Mutating a nanobody against malonate decarboxylase acyl carrier protein

The target was the malonate decarboxylase acyl carrier protein from Pseudomonadota.

Target sequence: MEILEFEFKAGAPATQRCLVGCVGSGDLEVLMEPNVDGVLSVQVTTSVDGSEARWQNLFERMFAESLYPAMKLEINDFGATPGVVRLRIEQGLEEMGHA

Starting nanobody, numbered sequentially along the chain: DVQLVESGGGLVQPGGSLRLSCAASGRIDSNYAMGWFRQAPGKEREFIGAIYLENGEIYYALSEKGRFTISRDNSKNTLYLQMNSLRPEDTAVYYCAARLFTRGGRRGPGYWGQGTLVTVSS

Co-folded model of the target and the binder:
Amino acid sequence: MEILEFEFKAGAPATQRCLVGCVGSGDLEVLMEPNVDGVLSVQVTTSVDGSEARWQNLFERMFAESLYPAMKLEINDFGATPGVVRLRIEQGLEEMGHA
Amino acid sequence: DVQLVESGGGLVQPGGSLRLSCAASGRIDSNYAMGWFRQAPGKEREFIGAIYLENGEIYYALSEKGRFTISRDNSKNTLYLQMNSLRPEDTAVYYCAARLFTRGGRRGPGYWGQGTLVTVSS
């Protein structure tokens, strides 16, 4: 189990929280909530050791191309692919009315 | 290191205006954002808005739209918060903050001022 932390620029804060995804092999659970600090913070707890660079690259591609709401992402990862990670985050944004 | 000093707080009547200042010293470059926060007694800290120094873009919390304006004096390394149409619920300690954003999403250092008290009371 590794815990990874990231922080990115953000726009206006999110106004709701949500929980998406599930605990299972090849998936992840994402808690998304407003960030009172006005930034996009990400904490990843992953069962896949040595994966920091893969997460960093994914988040740079996601968050550098578009400005996301200020929120806190708490991710519990069980071996999700980049596509699944992106899907779950976008799902949560849609549920919060930000998609 | 970066140091931030707020000023301009005080007692003001409802409907009044105040301009808060934040003097920054130390190394602040285009990779920083500067912003304003407030904390009313017994409440969580609340984000007001921020300016990204790279491009001058300003973002506000939706609740503060229209009454508060953030600006920066490029020559004095000073951030301002203009507050208009003040209400008793705006009573809080107001904080200036700066944060460095690094490549790759690594957490950079953040800095806070000591705060300046704004009291809105009739």

All structures and changes in binding were predicted by computation, and none was checked by experiment.

We begin with the starting nanobody as the template, meaning the best design so far. The first variant combined p.Tyr52Ile and p.Glu54Asp in CDR2, and was predicted to destabilize the complex greatly. Tyr52 had rested against target Lys9 and hydrogen-bonded to the backbone of target Ala10, while Glu54 formed a salt bridge with the same lysine. The variant could not be placed reliably. Isoleucine lacks the hydroxyl and aspartate has a shorter reach, so either could have been responsible.

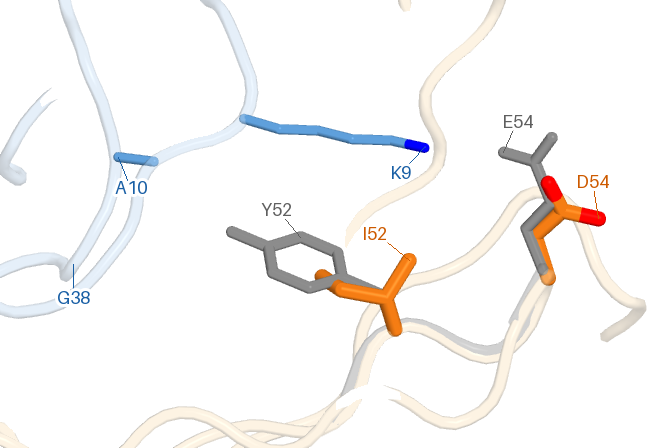
Mutations p.Tyr52Ile and p.Glu54Asp laid onto the template's pose, with old side chains gray, new ones orange, and target Lys9, Ala10 and Gly38 blue. Here and below, any dashes link polar atoms that lie close in one sampled model; the text follows the consensus of the predictions, so the two can differ.

Also in CDR2, p.Tyr59His was predicted to leave the complex about as stable as before. Histidine lay against target Gly11 and Leu67 just as tyrosine had, suggesting that a smaller ring could do the same job. The template kept its tyrosine.

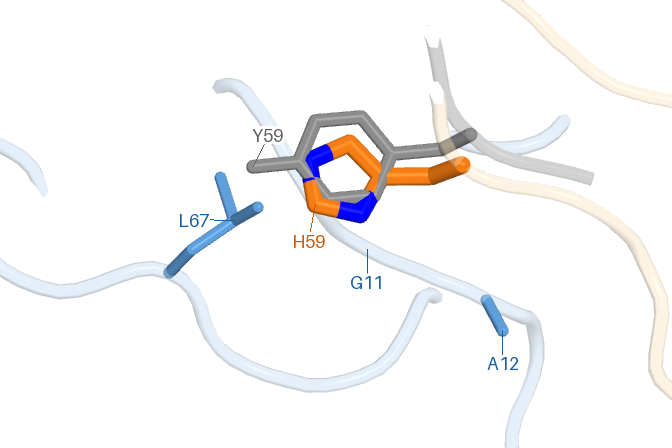
Mutation p.Tyr59His beside target Gly11, Ala12 and Leu67.

In CDR3, p.Phe101Trp was predicted to destabilize the complex severely. Phe101 had nestled against target Phe8, Lys9 and Val39, and with tryptophan no dependable binding arrangement emerged. Perhaps the loop, as it stood in this template, could not accommodate the larger ring.

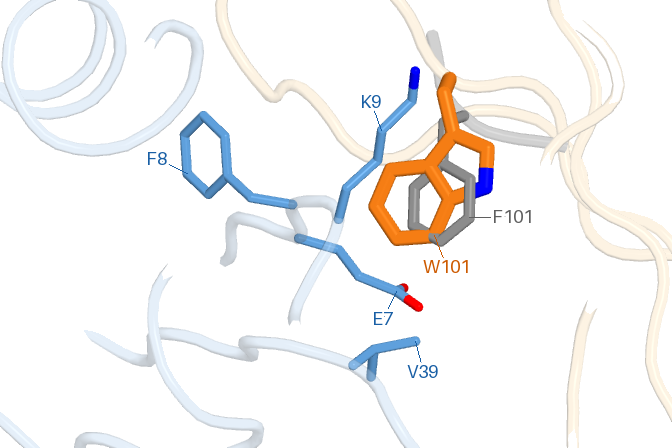
Mutation p.Phe101Trp with target Glu7, Phe8, Lys9 and Val39.

The CDR1 mutation p.Ala33Ser was predicted to stabilize the complex, and this variant became the template. Neither alanine nor serine touched the target consistently, but binder Arg99 gained a contact with target Val39. The benefit may have been indirect, with the new hydroxyl helping to position CDR3.

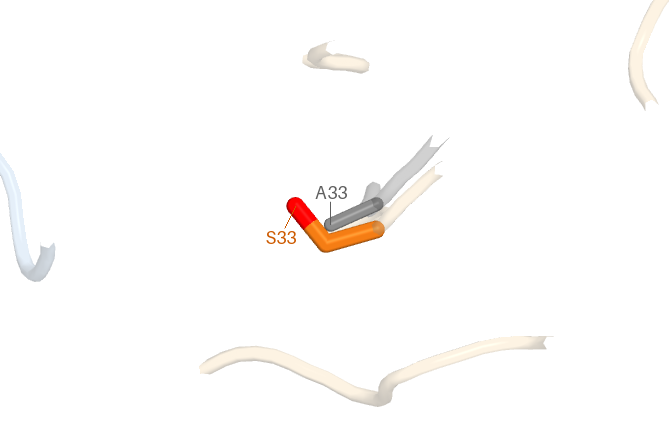
Mutation p.Ala33Ser, with no target residue near enough to draw.

With p.Arg99Ser in CDR3, the prediction was a large destabilization. The arginine had lain against target Glu7 and Val39 and formed a salt bridge with the glutamate. Serine offers neither that length nor that charge, which probably explains why the nanobody's position became uncertain.

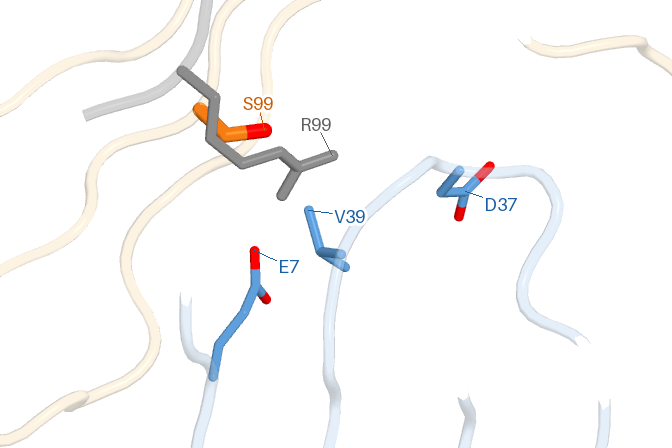
Mutation p.Arg99Ser near target Glu7, Asp37 and Val39.

The pair p.Tyr59Ala and p.Phe101Pro was predicted to destabilize the complex sharply. Tyr59 had covered target Gly11, Ala12 and Leu67, and Phe101 had met target Phe8, Lys9 and Val39. The variant gave no trustworthy fit. It removed both aromatic surfaces and put a backbone-restricting proline into CDR3, and these effects could not be separated.

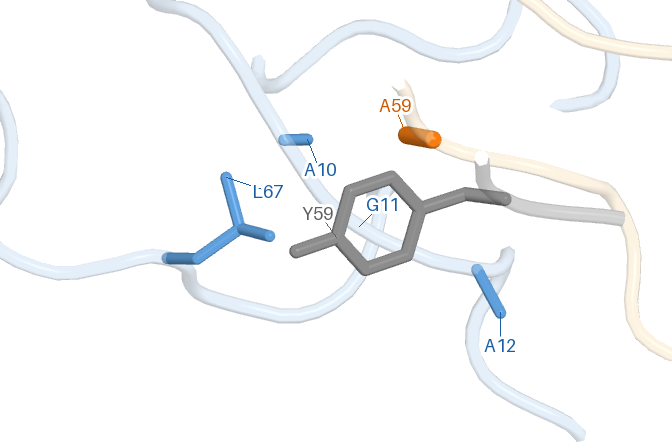
Mutation p.Tyr59Ala with target Ala10, Gly11, Ala12 and Leu67.

Back at position 99, p.Arg99Ala was predicted to be strongly destabilizing. No convincing interface replaced the arginine's contacts with target Glu7 and Val39. Since alanine fared like serine, the likely problem in both variants was the loss of the long, positive side chain.

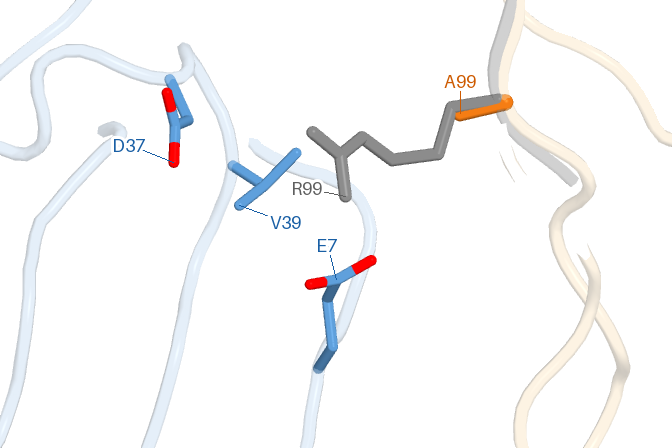
Mutation p.Arg99Ala laid onto the template's pose, with target Glu7, Asp37 and Val39.

Further along CDR3, p.Arg103Tyr and p.Gly104Ile together were predicted to destabilize the complex greatly. Arg103 had only grazed target Glu60, while the backbone of Gly104 hydrogen-bonded to that helix residue. The variant's placement was unresolved. Removing a positive charge near a glutamate could have hurt, as could forcing a branched side chain into the loop.

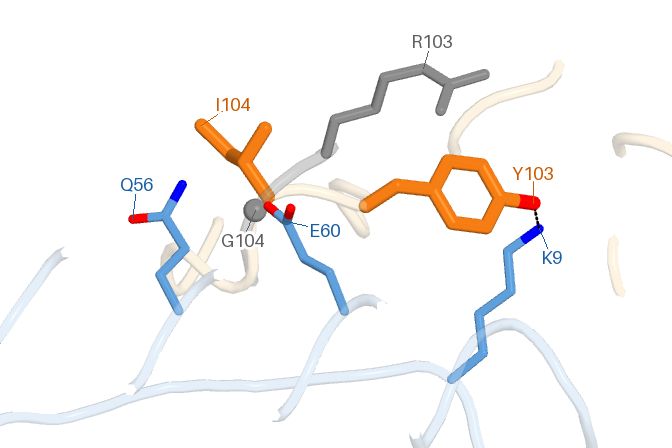
Mutations p.Arg103Tyr and p.Gly104Ile with target Lys9, Gln56 and Glu60.

Returning to CDR2, p.Tyr52Asn was predicted to destabilize the complex. Tyrosine had pressed against target Lys9 and Ala10 and hydrogen-bonded to the Ala10 backbone, whereas asparagine merely brushed target Lys9 and Leu67. Binder Tyr59 picked up hydrogen bonds to the backbone of target Ala10 and Gly38 but left Leu67, and framework Phe37 and Phe47 lost their respective contacts with target Asp37 and Pro13. Apparently the new bonds did not make up for the lost packing.

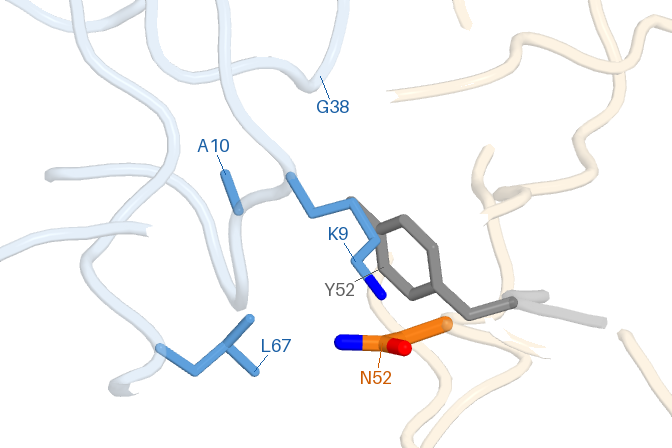
Mutation p.Tyr52Asn among target Lys9, Ala10, Gly38 and Leu67.

For p.Tyr59Gln, predicted stability was essentially unchanged, and the template stayed as it was. Glutamine kept the contact with target Gly11 and traded packing against Ala12 and Leu67 for a hydrogen bond to the Ala12 backbone. Elsewhere, the nanobody gained contacts with target Val36, Gly38 and Glu7 and lost others with Asp37 and Pro13. The gains and losses seemed to cancel.

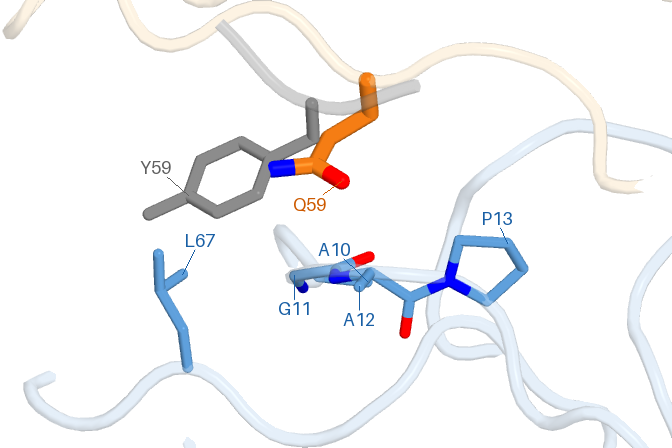
Mutation p.Tyr59Gln with target Ala10, Gly11, Ala12, Pro13 and Leu67.

The CDR3 mutation p.Arg107Tyr was predicted to destabilize the complex severely. Arg107 had formed a salt bridge with target Glu7, and the tyrosine variant had no well-defined position on the target. A neutral, bulky ring was presumably a poor partner for this acidic strand.

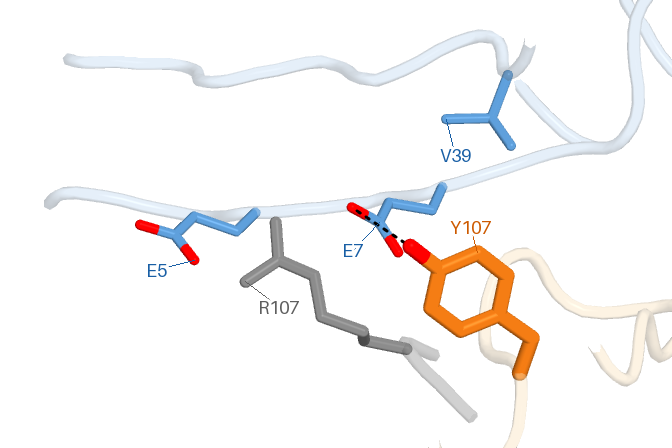
Mutation p.Arg107Tyr near target Glu5, Glu7 and Val39.

Next came p.Gly104Ala, which was predicted to stabilize the complex and joined Ser33 in the template. Glycine's backbone hydrogen bond to target Glu60 gave way to alanine resting against target Gln56. Next door, binder Arg103 now lay along target Glu60 and Ala64 and formed a salt bridge with Glu65. A methyl group adds a little surface and limits backbone freedom, so it may have settled the loop against the helix.

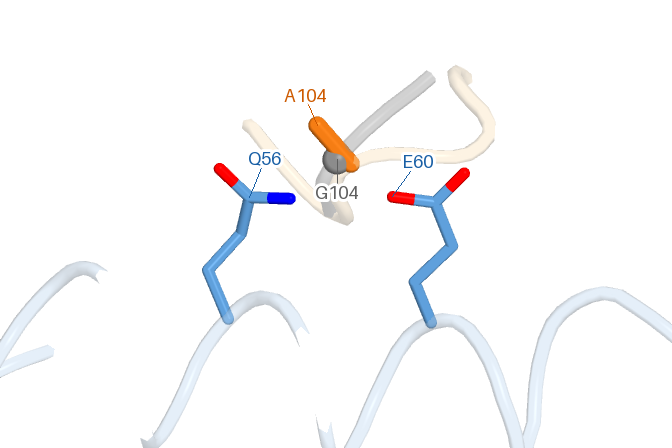
Mutation p.Gly104Ala beside target Gln56 and Glu60.

On this template, p.Tyr59Trp brought a large predicted destabilization. Tryptophan retained tyrosine's contacts with target Gly11 and Ala12 but not Leu67, and framework Arg45 lost its salt bridge to target Asp37. Given that histidine and glutamine had been tolerated, the bulkier ring may have nudged the nanobody out of position.

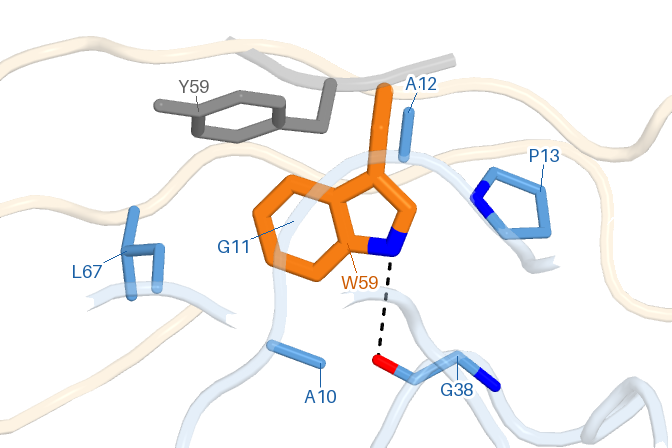
Mutation p.Tyr59Trp with target Ala10 through Pro13, Gly38 and Leu67.

Combining p.Tyr52Phe with p.Phe101Ile was predicted to destabilize the complex greatly. The first mutation removed the hydroxyl that could bond to the backbone of target Ala10, and the second removed the ring lying against target Phe8, Lys9 and Val39. No reliable model of the interface resulted, and either loss might have been decisive.

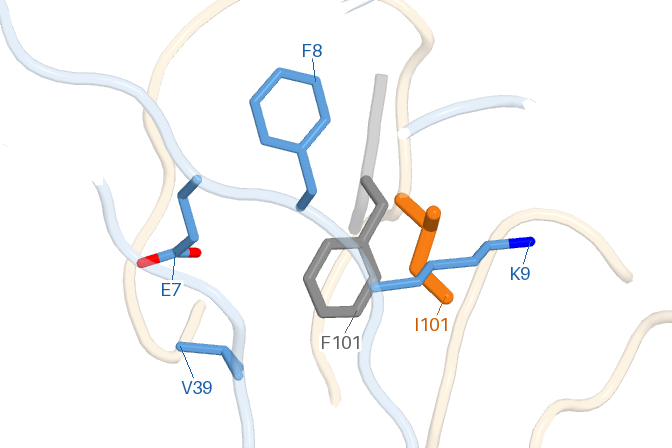
Mutation p.Phe101Ile laid onto the template's pose, with target Glu7, Phe8, Lys9 and Val39.

A variant carrying p.Arg103Lys and p.Ala104Ser was predicted to destabilize the complex. Lysine still touched target Glu60, but lacked arginine's contact with Ala64 and its salt bridges to Glu60 and Glu65. Serine met target Gln56 as alanine had, while binder Phe47 lost target Pro13. This suggested that arginine's broad guanidinium group mattered beyond its charge, although neither mutation was tested alone.

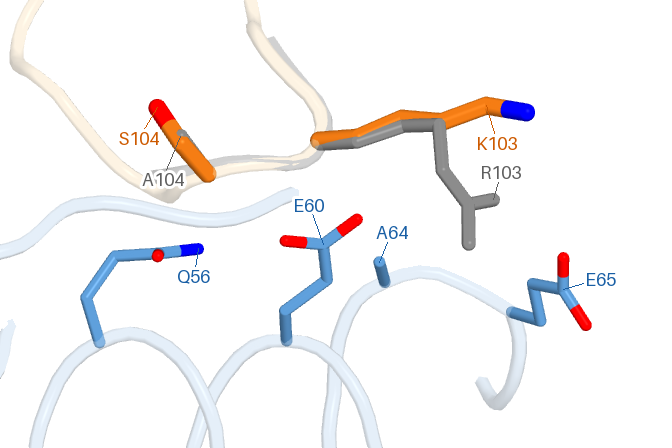
Mutations p.Arg103Lys and p.Ala104Ser with target Gln56, Glu60, Ala64 and Glu65.

The pairing of p.Phe101Trp with p.Gly108Leu in CDR3 was predicted to stabilize the complex, and both entered the template. Tryptophan kept phenylalanine's contacts with target Phe8, Lys9 and Val39 and added Glu7. Position 108 made no lasting target contact before or after. In the framework, Leu62 took over from Phe47 against target Pro13, while Phe37 and Arg45 let go of target Asp37. Recall that tryptophan alone had been strongly disfavored. Leu108 may have shaped the loop to accept it, but Ser33 and Ala104 had also arrived since then, so the credit could not be assigned.

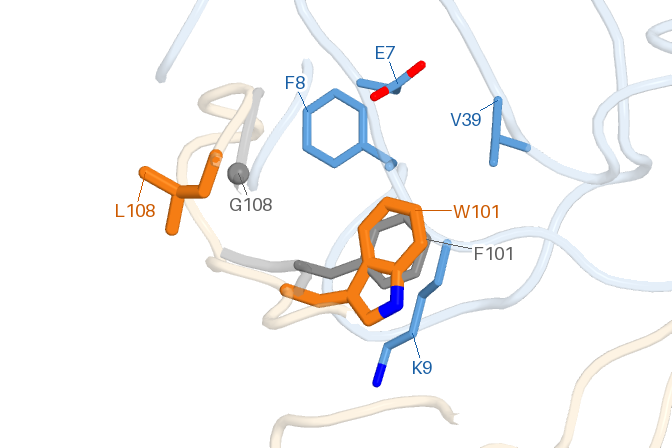
Mutations p.Phe101Trp and p.Gly108Leu with target Glu7, Phe8, Lys9 and Val39.

At the neighboring position, p.Arg107Asn was predicted to destabilize the complex and was not kept. By now the arginine made only glancing contact with target Glu7, whereas asparagine hydrogen-bonded to its backbone. These contacts did not explain the outcome, though longer-range attraction to the acidic strand may have been lost.

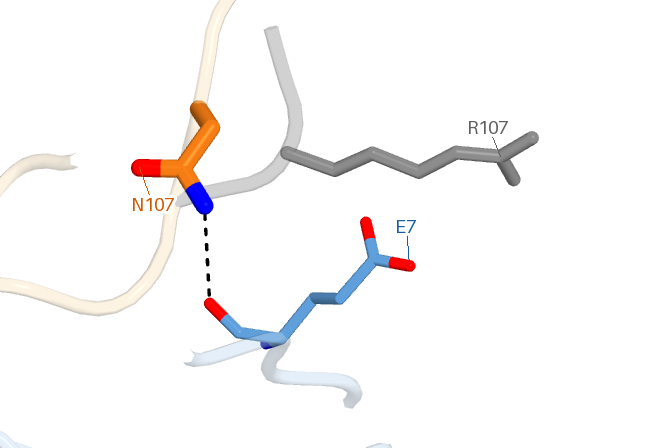
Mutation p.Arg107Asn beside target Glu7.

The best design overall therefore carried p.Ala33Ser, p.Phe101Trp, p.Gly104Ala and p.Gly108Leu. It was predicted to form a far more stable complex than the starting nanobody, and its interface was modelled with confidence.

Final sequence: DVQLVESGGGLVQPGGSLRLSCAASGRIDSNYSMGWFRQAPGKEREFIGAIYLENGEIYYALSEKGRFTISRDNSKNTLYLQMNSLRPEDTAVYYCAARLWTRAGRRLPGYWGQGTLVTVSS

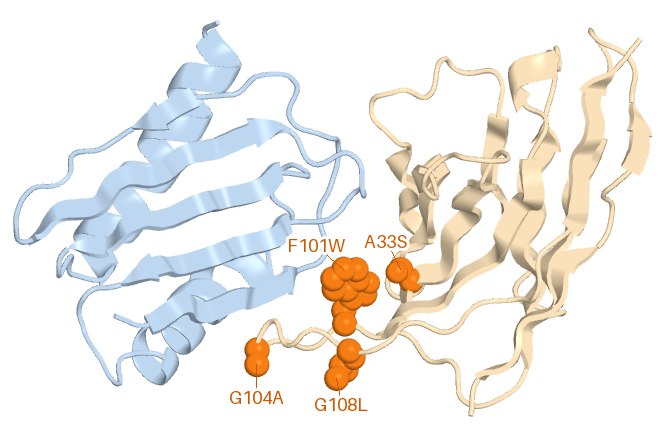
The whole final complex, with the target pale blue, the binder pale orange, and side chains that differ from the start as orange spheres.

So what did this target want from a binder? Around target Glu7, Phe8 and Lys9, the predictions favored a salt bridge from binder Arg99, a backbone hydrogen bond from Gly105, arginine at 107, and an aromatic ring at 101. Tryptophan there was favored only in the company of Ser33, Ala104 and Leu108. Along the target's stretch from Gln56 to Glu65, they favored binder Arg103 facing the glutamates, with a small alanine beside it at 104.

In CDR2, the predictions favored keeping Tyr52 against target Lys9 and Ala10, with Glu54 paired to the lysine, although Glu54 was never changed alone. Binder position 59 accepted tyrosine, histidine or glutamine, and framework Phe47 and Leu62 supplied further packing. The changes to avoid, by these predictions, were small side chains at 99, asparagine at 52, tryptophan at 59, and tyrosine or asparagine at 107. Nonaromatic residues at 101 and replacements for Arg103 also looked unfavorable, though that evidence came only from paired mutations.